Our target is the HD/PDEase domain-containing protein from Thermoprotei, and the binder is a nanobody.

The target sequence: MSVISKELIEKWKQYDPFVGELVNIIEKDEEVKALLEMSNINAVGRLGYNDHGPVHAKIVAGTSLEILGLLLKKNVELTTLKQGTAKNLDEVKFILVMASYLHDIGNSIHREYHEAIGSLLAKDIVDRIIQSMFPNIGPRRYFLRQEILSAIFSTEMETKPLTLEASIVKLADGLDMSEGRARLPYKMGKVDMHSLSALNVKRVQLTCDETVPIVVEVFLGDMAGFFQVERVLLPKLESGKLKGMVRIDIFDSKNNKVFSVAT
The starting nanobody, numbered straight along its chain: QVQLQESGGGLVQAGGSLRLSCAASGSTSNIPFNGWYRQAPGKEREQVAGILKTGRTVYADSVKGRFTISRDNDTVYLQMNSLKPEDTAVYYCAAVRLLDPDTFLVLKYWGQGTQVTVSS

In silico complex, binder last:
């Protein structure tokens, strides 16, 4: 059982030397740092939305790797390994981590179309880091890169992921439901402060059981948070290749299960 | 602003039924969630049932199978069957209006409450 947080990627860095080296390279890359910070300036500072910078990237990367671990425990076949666009699990982890860290960089230009913009912005970054991590990969580097760009592109709500790996990133993105009192957006004007609230998802956990490889447990502070699960999480899951592998269990503020939906 | 008015409370014997209504007026656009909550004397307000704009419903474990939430236009209902003395409380309807879909910032509106008393 794993609680979705920024700590998941830190545990993976300690557990897996390949992930440790990869995350170190990504986080030291000056362009990646600048694009993630600029994404946060635009999304949070100018528009007043949720964090789209370095913390969100860490959460999505760690969550993607946790989902991978659950699928491997249940012997689920990965698309890129089956079709040969990835040669081994290190290349799969590379796809997941790179796509997770880069999926929001299009916000460095604008939130509108940021998934498509980000997939194009990522090309040179991915090429550079592939050369560092896989100097002997040869022409296969272009296939590996395209899997990453496709995963970034597919994080757009309406876009159907083409691979299980892209579906993992899309689900992990949807699972970052961190409650926080965001700064009030400039466009809101006058608001009755006594009525103002953020929807209260207390925590999200990943586990498995005998029936499905992935159980998502959502703990609500208020049943109104169920709207967030229905509006965001379900469509992201149903659009991808994880359909049929995930159950979502929803718990109320007293930790009683109040709803369950299988895909 | 959204104004909510509950009705249908009262005194009922254990095993009986009541139907609560919550009529909404004012600016009712962008209400993705309606709910029923209750508060017994000396206890914290607790969540009873909710309904999404899509029609999906959710229930507290203590009322599952006995209570049904439903929605008809701007009116939300709570059908309460097989009532028990522990269901005695003031029942409040709530509406959640979405201000910002990207941050899930909302306004929560409450009705004045209606008393439900279940005698043994």
């Amino acid at each position: 059982m794993s609680v979705i947080s920024k700590e998941l990627i830190e545990k993976w860095k300690q557990y897996d030397p390949f992930v440790g080296e990869l995350v170190n390279i990504i986080e030291k890359d000056e362009e990646v740092k600048a694009l993630l910070e600029m994404s946060n300036i635009n999304a949070v500072g100018r528009l007043g939305y949720n964090d789209h910078g370095p913390v969100h990237a860490k959460i999505v990367a760690g969550t993607s790797l946790e989902i991978l671990g659950l699928l491997l425990k249940k012997n689920v076949e990965l698309t890129t390994l089956k079709q040969g666009t990835a040669k081994n699990l290190d290349e799969v982890k590379f796809i997941l981590v790179m796509a997770s860290y880069l999926h929001d960089i299009g916000n460095s230009i604008h939130r509108e179309y940021h998934e498509a913009i980000g997939s194009l912005l990522a090309k040179d970054i991915v090429d550079r880091i592939i050369q560092s991590m896989f100097p002997n990969i040869g022409p296969r580097r272009y296939f590996l890169r395209q899997e990453i760009l496709s995963a970034i592109f597919s994080t757009e709500m309406e876009t159907k992921p083409l691979t299980l790996e892209a579906s993992i990133v899309k689900l992990a993105d949807g699972l970052d439901m961190s409650e926080g009192r965001a700064r009030l957006p400039y466009k809101m004007g006058k608001v009755d402060m006594h009525s103002l609230s953020a929807l209260n998802v207390k925590r999200v956990q990943l586990t498995c059981d005998e029936t499905v490889p992935i159980v998502v447990e959502v703990f609500l502070g208020d049943m109104a948070g169920f709207f967030q699960v229905e509006r965001v999480l379900l469509p992201k899951l149903e659009s991808g290749k994880l359909k049929g592998m995930v159950r979502i269990d929803i718990f109320d503020s007293k930790n009683n299960k109040v709803f369950s939906v299988a895909t | 602003q959204v104004q909510l008015q509950e009705s249908g409370g009262g005194l009922v014997q254990a095993g009986g039924s009541l139907r609560l209504s919550c009529a909404a007026s004012g600016s009712t656009s962008n209400i993705p969630f309606n709910g029923w909550y209750r508060q017994a004397p000396g206890k914290e307000r607790e969540q009873v049932a909710g309904i999404l704009k899509t029609g999906r419903t959710v229930y507290a474990d203590s009322v599952k199978g006995r209570f049904t939430i439903s929605r008809d236009n701007d009116t939300v209902y709570l059908q309460m069957n097989s009532l028990k003395p522990e269901d005695t409380a003031v029942y409040y309807c709530a509406a959640v209006r979405l201000l910002d879909p990207d941050t899930f910032l909302v306004l929560k509106y409450w009705g004045q409450g209606t008393q439900v008393t279940v005698s043994s």

Every structure and every outcome here was computed, not measured, so experiments could tell a different story.

Round one made three changes: F33Y in CDR1, with L52N and Y59M in CDR2. Predicted affinity was lower. Phe33 had rested against the target's Met223 and Ala224; Tyr33 kept both and also reached Phe226 and Phe227. Asn52 gained an H-bond to Glu230 but kept only Phe226 of Leu52's two phenylalanine neighbors. Residue 59 grazed Met223 and Val258 either way. One possible cost is the polar hydroxyl that Tyr33 brought to a greasy patch. The parent sequence stayed as it was.

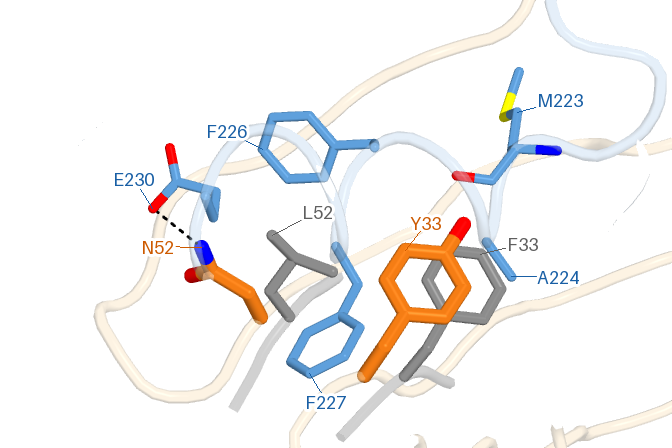
F33Y and L52N in close-up, with the target's Met223, Ala224, Phe226, Phe227 and Glu230; the old side chain is gray, the new one orange and the target blue. The close-ups each come from a single predicted structure, whose polar contacts are dashed; the text counts only contacts that most of the models share.

Round two paired F33S in CDR1 with L107Y in CDR3. This was a far poorer predicted binder, and the parent sequence was kept. Phe33 had covered Met223 and Ala224, while Leu107 had sat against Ser195 and Leu196. Neither replacement could be placed reliably in the model. Serine is small and polar, so it probably could not fill phenylalanine's greasy role, though the two changes were not separated.

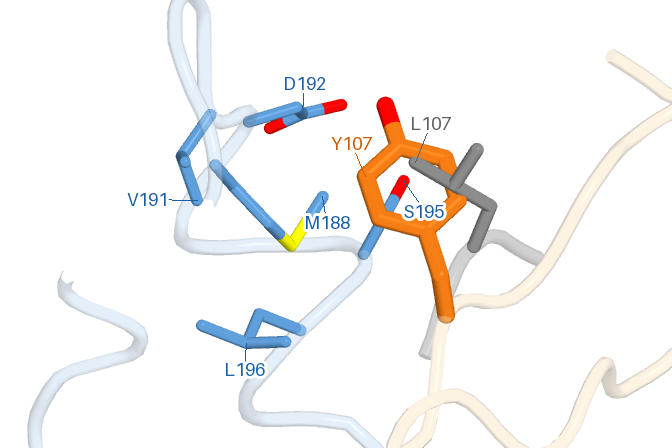
L107Y in close-up, with the target's Met188, Val191, Asp192, Ser195 and Leu196.

Round three joined R56Y in CDR2 to L107F in CDR3. Predicted affinity was lower, so neither was carried forward. Arg56 had touched Phe226 and formed a salt bridge with Glu230; Tyr56 touched Phe226 and Phe259 but had no charge to offer. Phe107 kept Ser195 and exchanged Leu196 for Val191. The nanobody also shifted, and its Glu46 lost a salt bridge with the target's Lys254. Losing two charge pairs together may account for the drop.

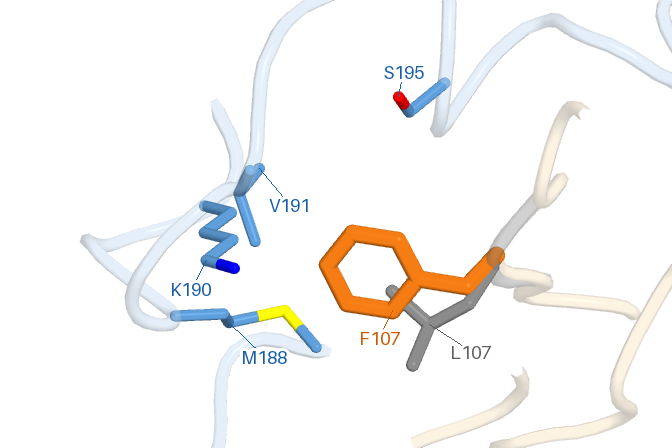
L107F in close-up, the old binder laid onto the new pose, with the target's Met188, Lys190, Val191 and Ser195.

Round four tried L52S in CDR2 and F104L in CDR3. Predicted affinity was about the same, and the parent sequence stayed. Ser52 swapped Leu52's contacts with Phe226 and Phe227 for an H-bond to Glu230. Phe104 had touched Leu199, Phe227, Gln228 and Val232; Leu104 held only Gln228. Nearby, Val58 picked up Phe259, Leu98 picked up Arg231 and Val106 picked up Phe227. These gains may have offset the losses.

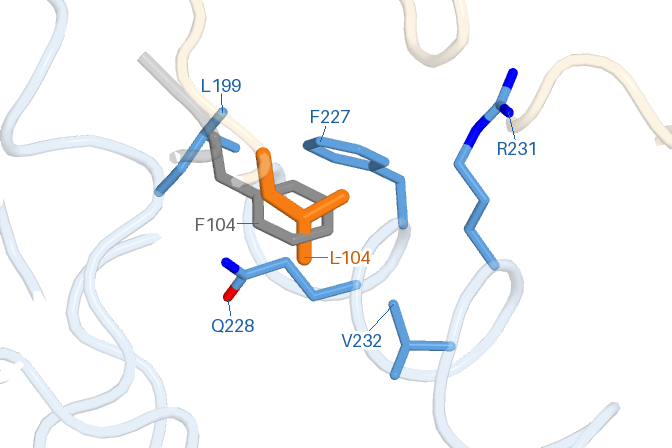
F104L in close-up, with the target's Leu199, Phe227, Gln228, Arg231 and Val232.

Round five combined G50P in CDR2 with L107Y and K108T in CDR3. It was a poorer predicted binder, and the parent sequence held. Pro50 made firmer contact with Met223, and Tyr107 added Asp192 to Ser195 and Leu196. Thr108 kept the backbone H-bond with Ser195 but lost Lys108's salt bridge with Asp222. The pose moved too, costing Glu46 its salt bridge with Lys254 and Gln47 two H-bonds. A likely factor is that threonine has no positive charge to set against Asp222.

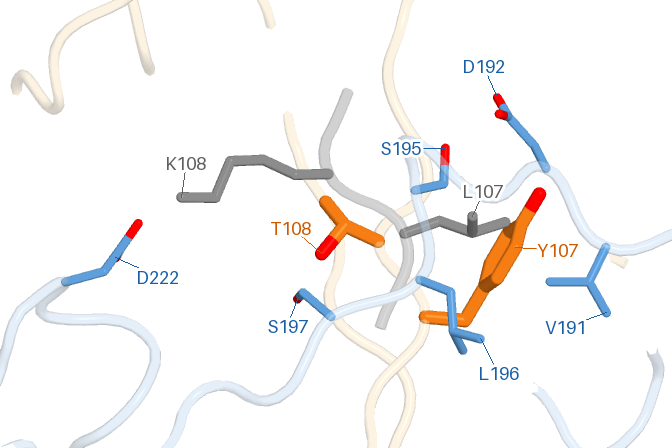
L107Y and K108T in close-up, with the target's Val191, Asp192, Ser195, Leu196, Ser197 and Asp222.

Round six changed two loop residues, P32V in CDR1 and K53A in CDR2. Predicted affinity was higher, and both changes went into the parent sequence. Val32 touched Phe227 just as Pro32 had, and residue 53 had no steady partner before or after. Val106 gained Phe227 and Tyr109 gained Ser195. Perhaps little was lost in removing a charged lysine that had no partner, but the contacts don't show which change helped.

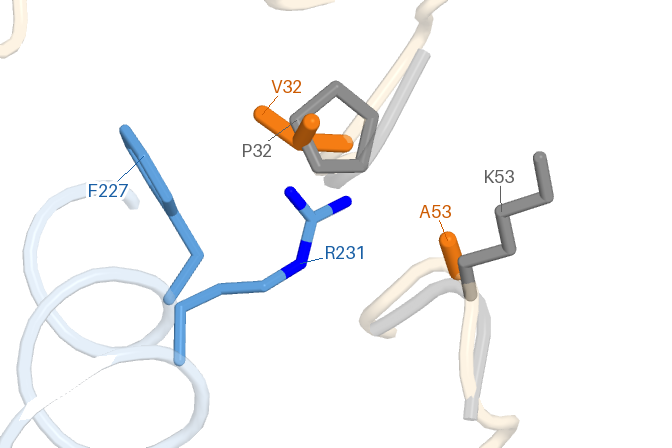
P32V and K53A in close-up, with the target's Phe227 and Arg231.

Round seven brought L52T and Y59I in CDR2 and L99N in CDR3. The result was a poorer predicted binder, and the parent sequence was unchanged. Thr52 kept Phe226 and Glu230, adding an H-bond to the latter, but let go of Phe227. Ile59 only grazed the target, as Tyr59 had. Asn99 lost Leu99's contact with Met188, plausibly because a polar side chain suits methionine less well. Val106 also lost its backbone H-bond with Ser197. How much each loss mattered is open.

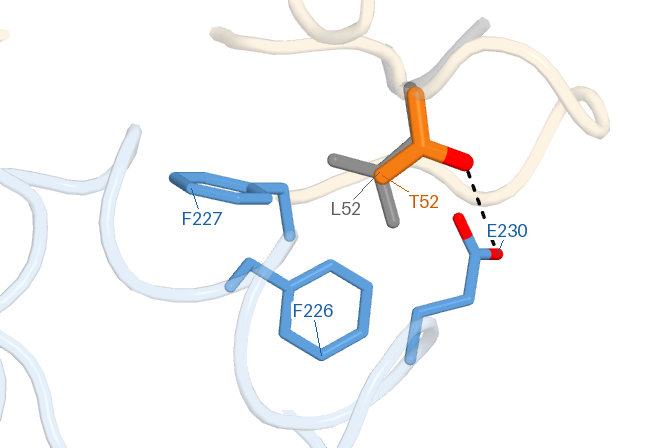
L52T in close-up, with the target's Phe226, Phe227 and Glu230.

Round eight set L52S in CDR2 beside D102E in CDR3. Predicted affinity was lower, and neither change was kept. Ser52 still touched Phe226 and gained the H-bond to Glu230, while losing Phe227. Glu102 preserved the negative charge, the salt bridge with Arg111 and the contact with Tyr49. Thr103 lost Ala182 and Tyr109 lost Ser195, but such small losses don't clearly explain the result.

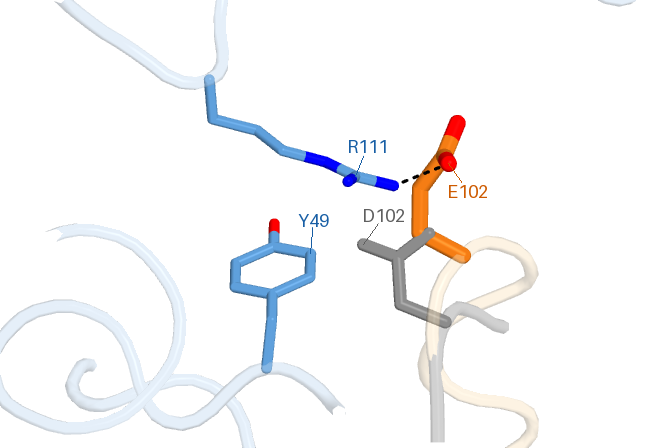
D102E in close-up, with the target's Tyr49 and Arg111.

Round nine held V58L in CDR2, with V96T and F104L in CDR3. It was a better predicted binder, and all three changes joined the parent sequence. Leu58 kept Met223 and Phe226 but dropped Phe259. Thr96 settled against Ala224, which Val96 had only grazed. Leu104 kept Gln228 and gained Leu199, giving up Phe227 and Val232. On balance contacts were lost, so they don't explain the gain.

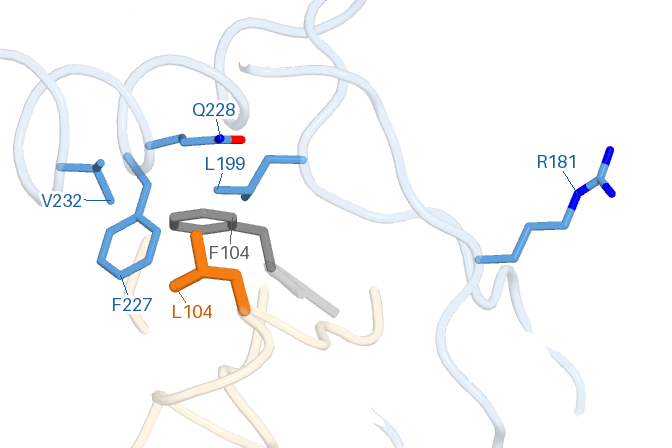
F104L in close-up, with the target's Arg181, Leu199, Phe227, Gln228 and Val232.

Round ten introduced V32Y in CDR1, T54V in CDR2 and T103S in CDR3. Predicted affinity was far lower, leaving the parent sequence in place. Tyr32 still met Phe227. Thr54 had H-bonded to Glu230, whereas Val54 merely brushed it. Ser103 left Tyr49 for Asn50, where its backbone formed an H-bond. The pose shifted, and Asp61, Leu99 and Val106 each lost a contact. Valine's side chain cannot H-bond, which may be part of the cost.

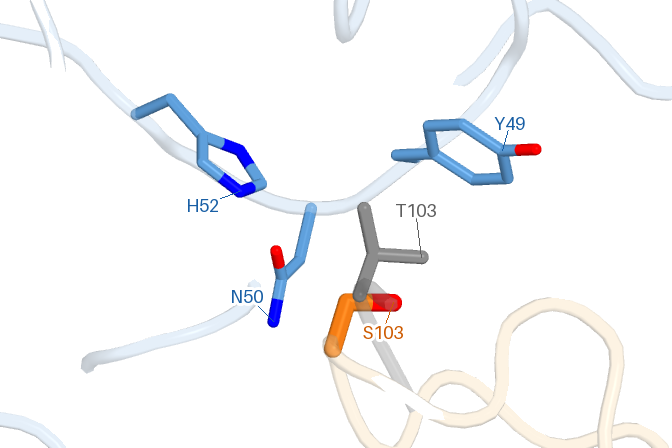
T103S in close-up, the old binder laid onto the new pose, with the target's Tyr49, Asn50 and His52.

Round eleven changed one residue in each loop: V32S in CDR1, L58I in CDR2 and L104P in CDR3. This was a far poorer predicted binder, and the parent sequence stood. Ser32 still touched Phe227, and Ile58 still touched Met223 and Phe226. Pro104, however, abandoned Leu199 and Gln228 for Asn50. Losing that greasy contact with Leu199 may have hurt, though the three changes can't be told apart.

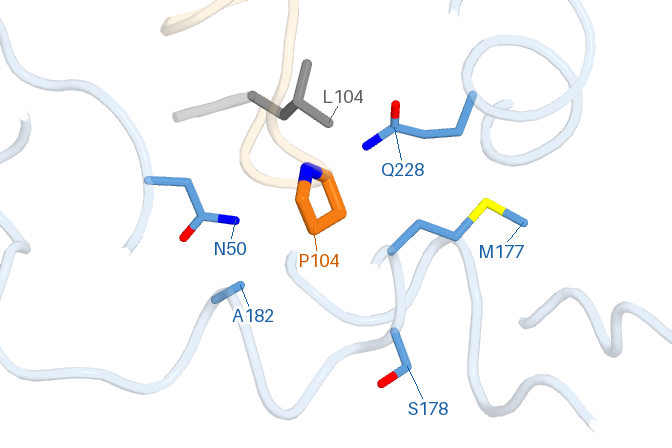
L104P in close-up, the old binder laid onto the new pose, with the target's Asn50, Met177, Ser178, Ala182 and Gln228.

Round twelve put together F33Y in CDR1, G50S in CDR2 and T103S in CDR3. Predicted affinity was again far lower, and nothing was carried forward. Tyr33 kept Met223 and Ala224, and Ser50 grazed Met223 just as Gly50 had. Ser103 did no more than skim Tyr49 and its neighbors. In the framework, Tyr37 lost its packing against Asp222, and Gln47 lost H-bonds to Ser253 and to the backbone of Gly221. Fewer polar contacts may be one reason.

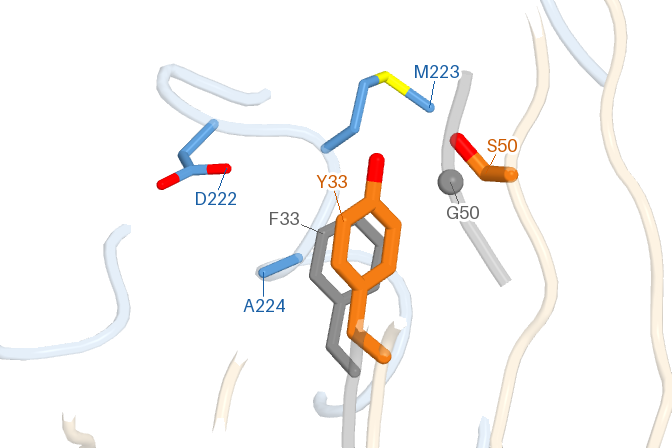
F33Y and G50S in close-up, with the target's Asp222, Met223 and Ala224.

Round thirteen had L52S in CDR2, with L105A and K108R in CDR3. It was a better predicted binder, and all three changes entered the parent sequence. Ser52 gave up Phe227, kept Phe226 and gained an H-bond to Glu230. Leu105 had only skimmed the target, and Ala105 had no steady contact. Arg108 kept the salt bridge with Asp222. Elsewhere, Ala53's backbone H-bonded to Glu230, and Lys64 H-bonded to the backbone of Lys257. The added polar contacts may have helped, but no single change can be credited.

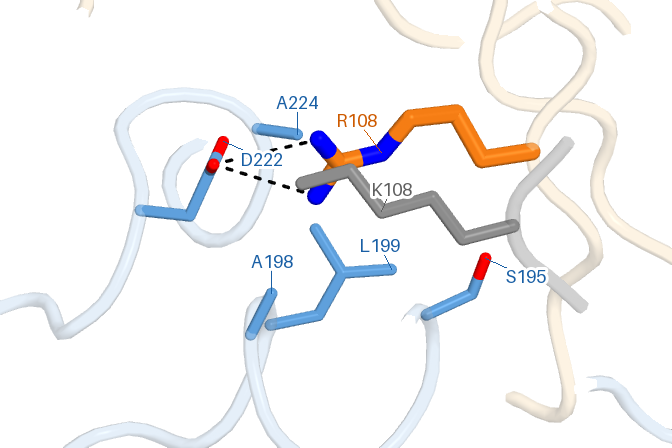
K108R in close-up, with the target's Ser195, Ala198, Leu199, Asp222 and Ala224.

Round fourteen altered two CDR2 neighbors, T54H and R56W. Predicted affinity was essentially unchanged, and the parent sequence stayed. His54 kept the H-bond to Glu230 and added one from its backbone. Trp56 held Phe226 and Phe259 but lost Arg56's salt bridge with Glu230. The extra H-bond may have made up for the missing charge pair.

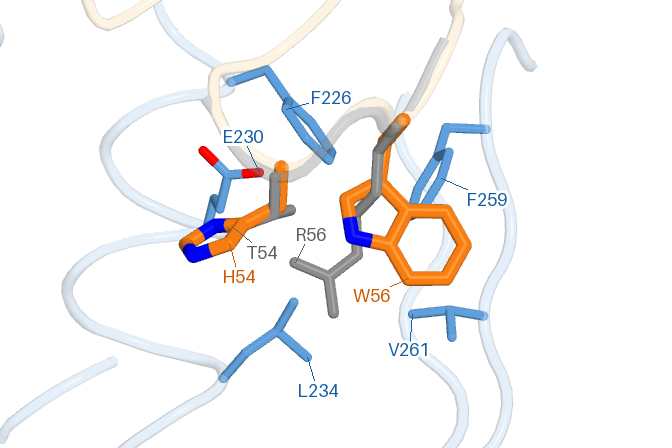
R56W and T54H in close-up, with the target's Phe226, Glu230, Leu234, Phe259 and Val261.

Round fifteen matched Y59L in CDR2 with D102Y in CDR3. It was a far poorer predicted binder, and the parent sequence was retained. Asp102 had touched Tyr49 and H-bonded to it; Tyr102 found no steady partner. Leu59 just grazed Phe259. The nanobody adopted a different pose, possibly because the bulkier, uncharged tyrosine could not take aspartate's place.

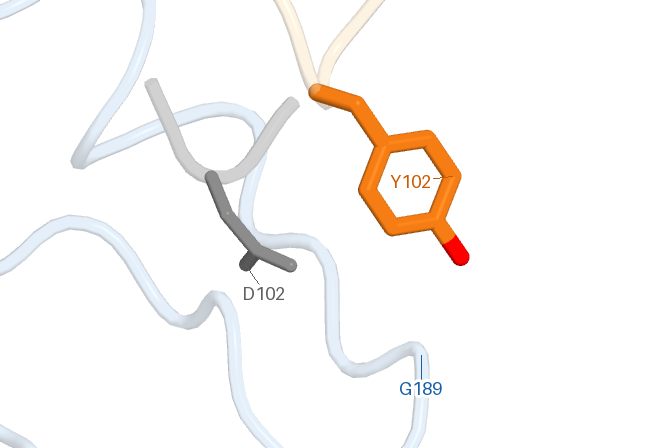
D102Y in close-up, the old binder laid onto the new pose, with the target's Gly189.

Round sixteen made three CDR3 changes: T96S, L98F and L104I. Predicted affinity was lower, and the parent sequence did not change. Ser96 still grazed Ala224 but no longer Leu199. Phe98 kept Arg231 and added Phe227. Ile104 gave up Phe227, Gln228 and Val232 for Asn50, a polar neighbor that probably suits a greasy side chain less well.

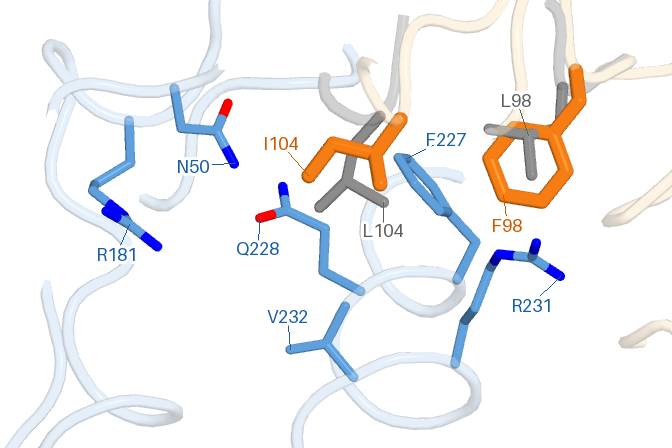
L104I and L98F in close-up, with the target's Asn50, Arg181, Phe227, Gln228, Arg231 and Val232.

That leaves the parent sequence from round thirteen as the overall best, a far better predicted binder than the start.

The best design: QVQLQESGGGLVQAGGSLRLSCAASGSTSNIVFNGWYRQAPGKEREQVAGISATGRTLYADSVKGRFTISRDNDTVYLQMNSLKPEDTAVYYCAATRLLDPDTLAVLRYWGQGTQVTVSS

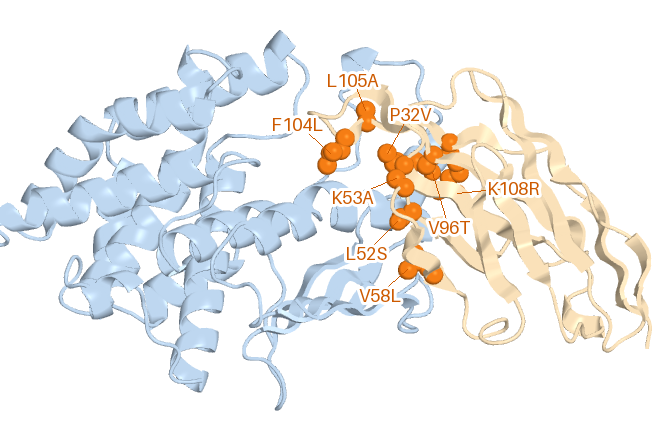
The whole complex, target in pale blue and binder in pale orange, with the side chains that differ from the start as orange spheres.

So what do the predictions favor against this target? First, a greasy surface around Met223, Ala224, Phe226 and Phe227 asks for hydrophobic side chains. Phe33 fits it: tyrosine and serine there appeared only in poorer rounds. Leucine serves at 58 and 104; at 104, proline and isoleucine both drifted to Asn50 in poorer rounds. Val32 is the choice at its position, although tyrosine and serine kept its contact, so contacts alone don't say why.

Second, Glu230 wants H-bonding or positively charged partners. Thr54 and Arg56 supply them, and Ser52 can, though L52S came with lower, equal and higher predicted affinity in different company. Valine at 54 is best avoided.

Third, Asp222 favors a positive charge at 108, from lysine or arginine, rather than threonine. Asp102 is worth keeping opposite Tyr49, as glutamate and tyrosine both came with losses. So are Thr103 and Leu107, whose replacements appeared only in poorer rounds.

Finally, framework residues Tyr37, Glu46, Gln47, Asp61 and Lys64 add contacts worth protecting, though none was itself changed. Most of these lessons come from changes made together, so treat them as leanings, not rules.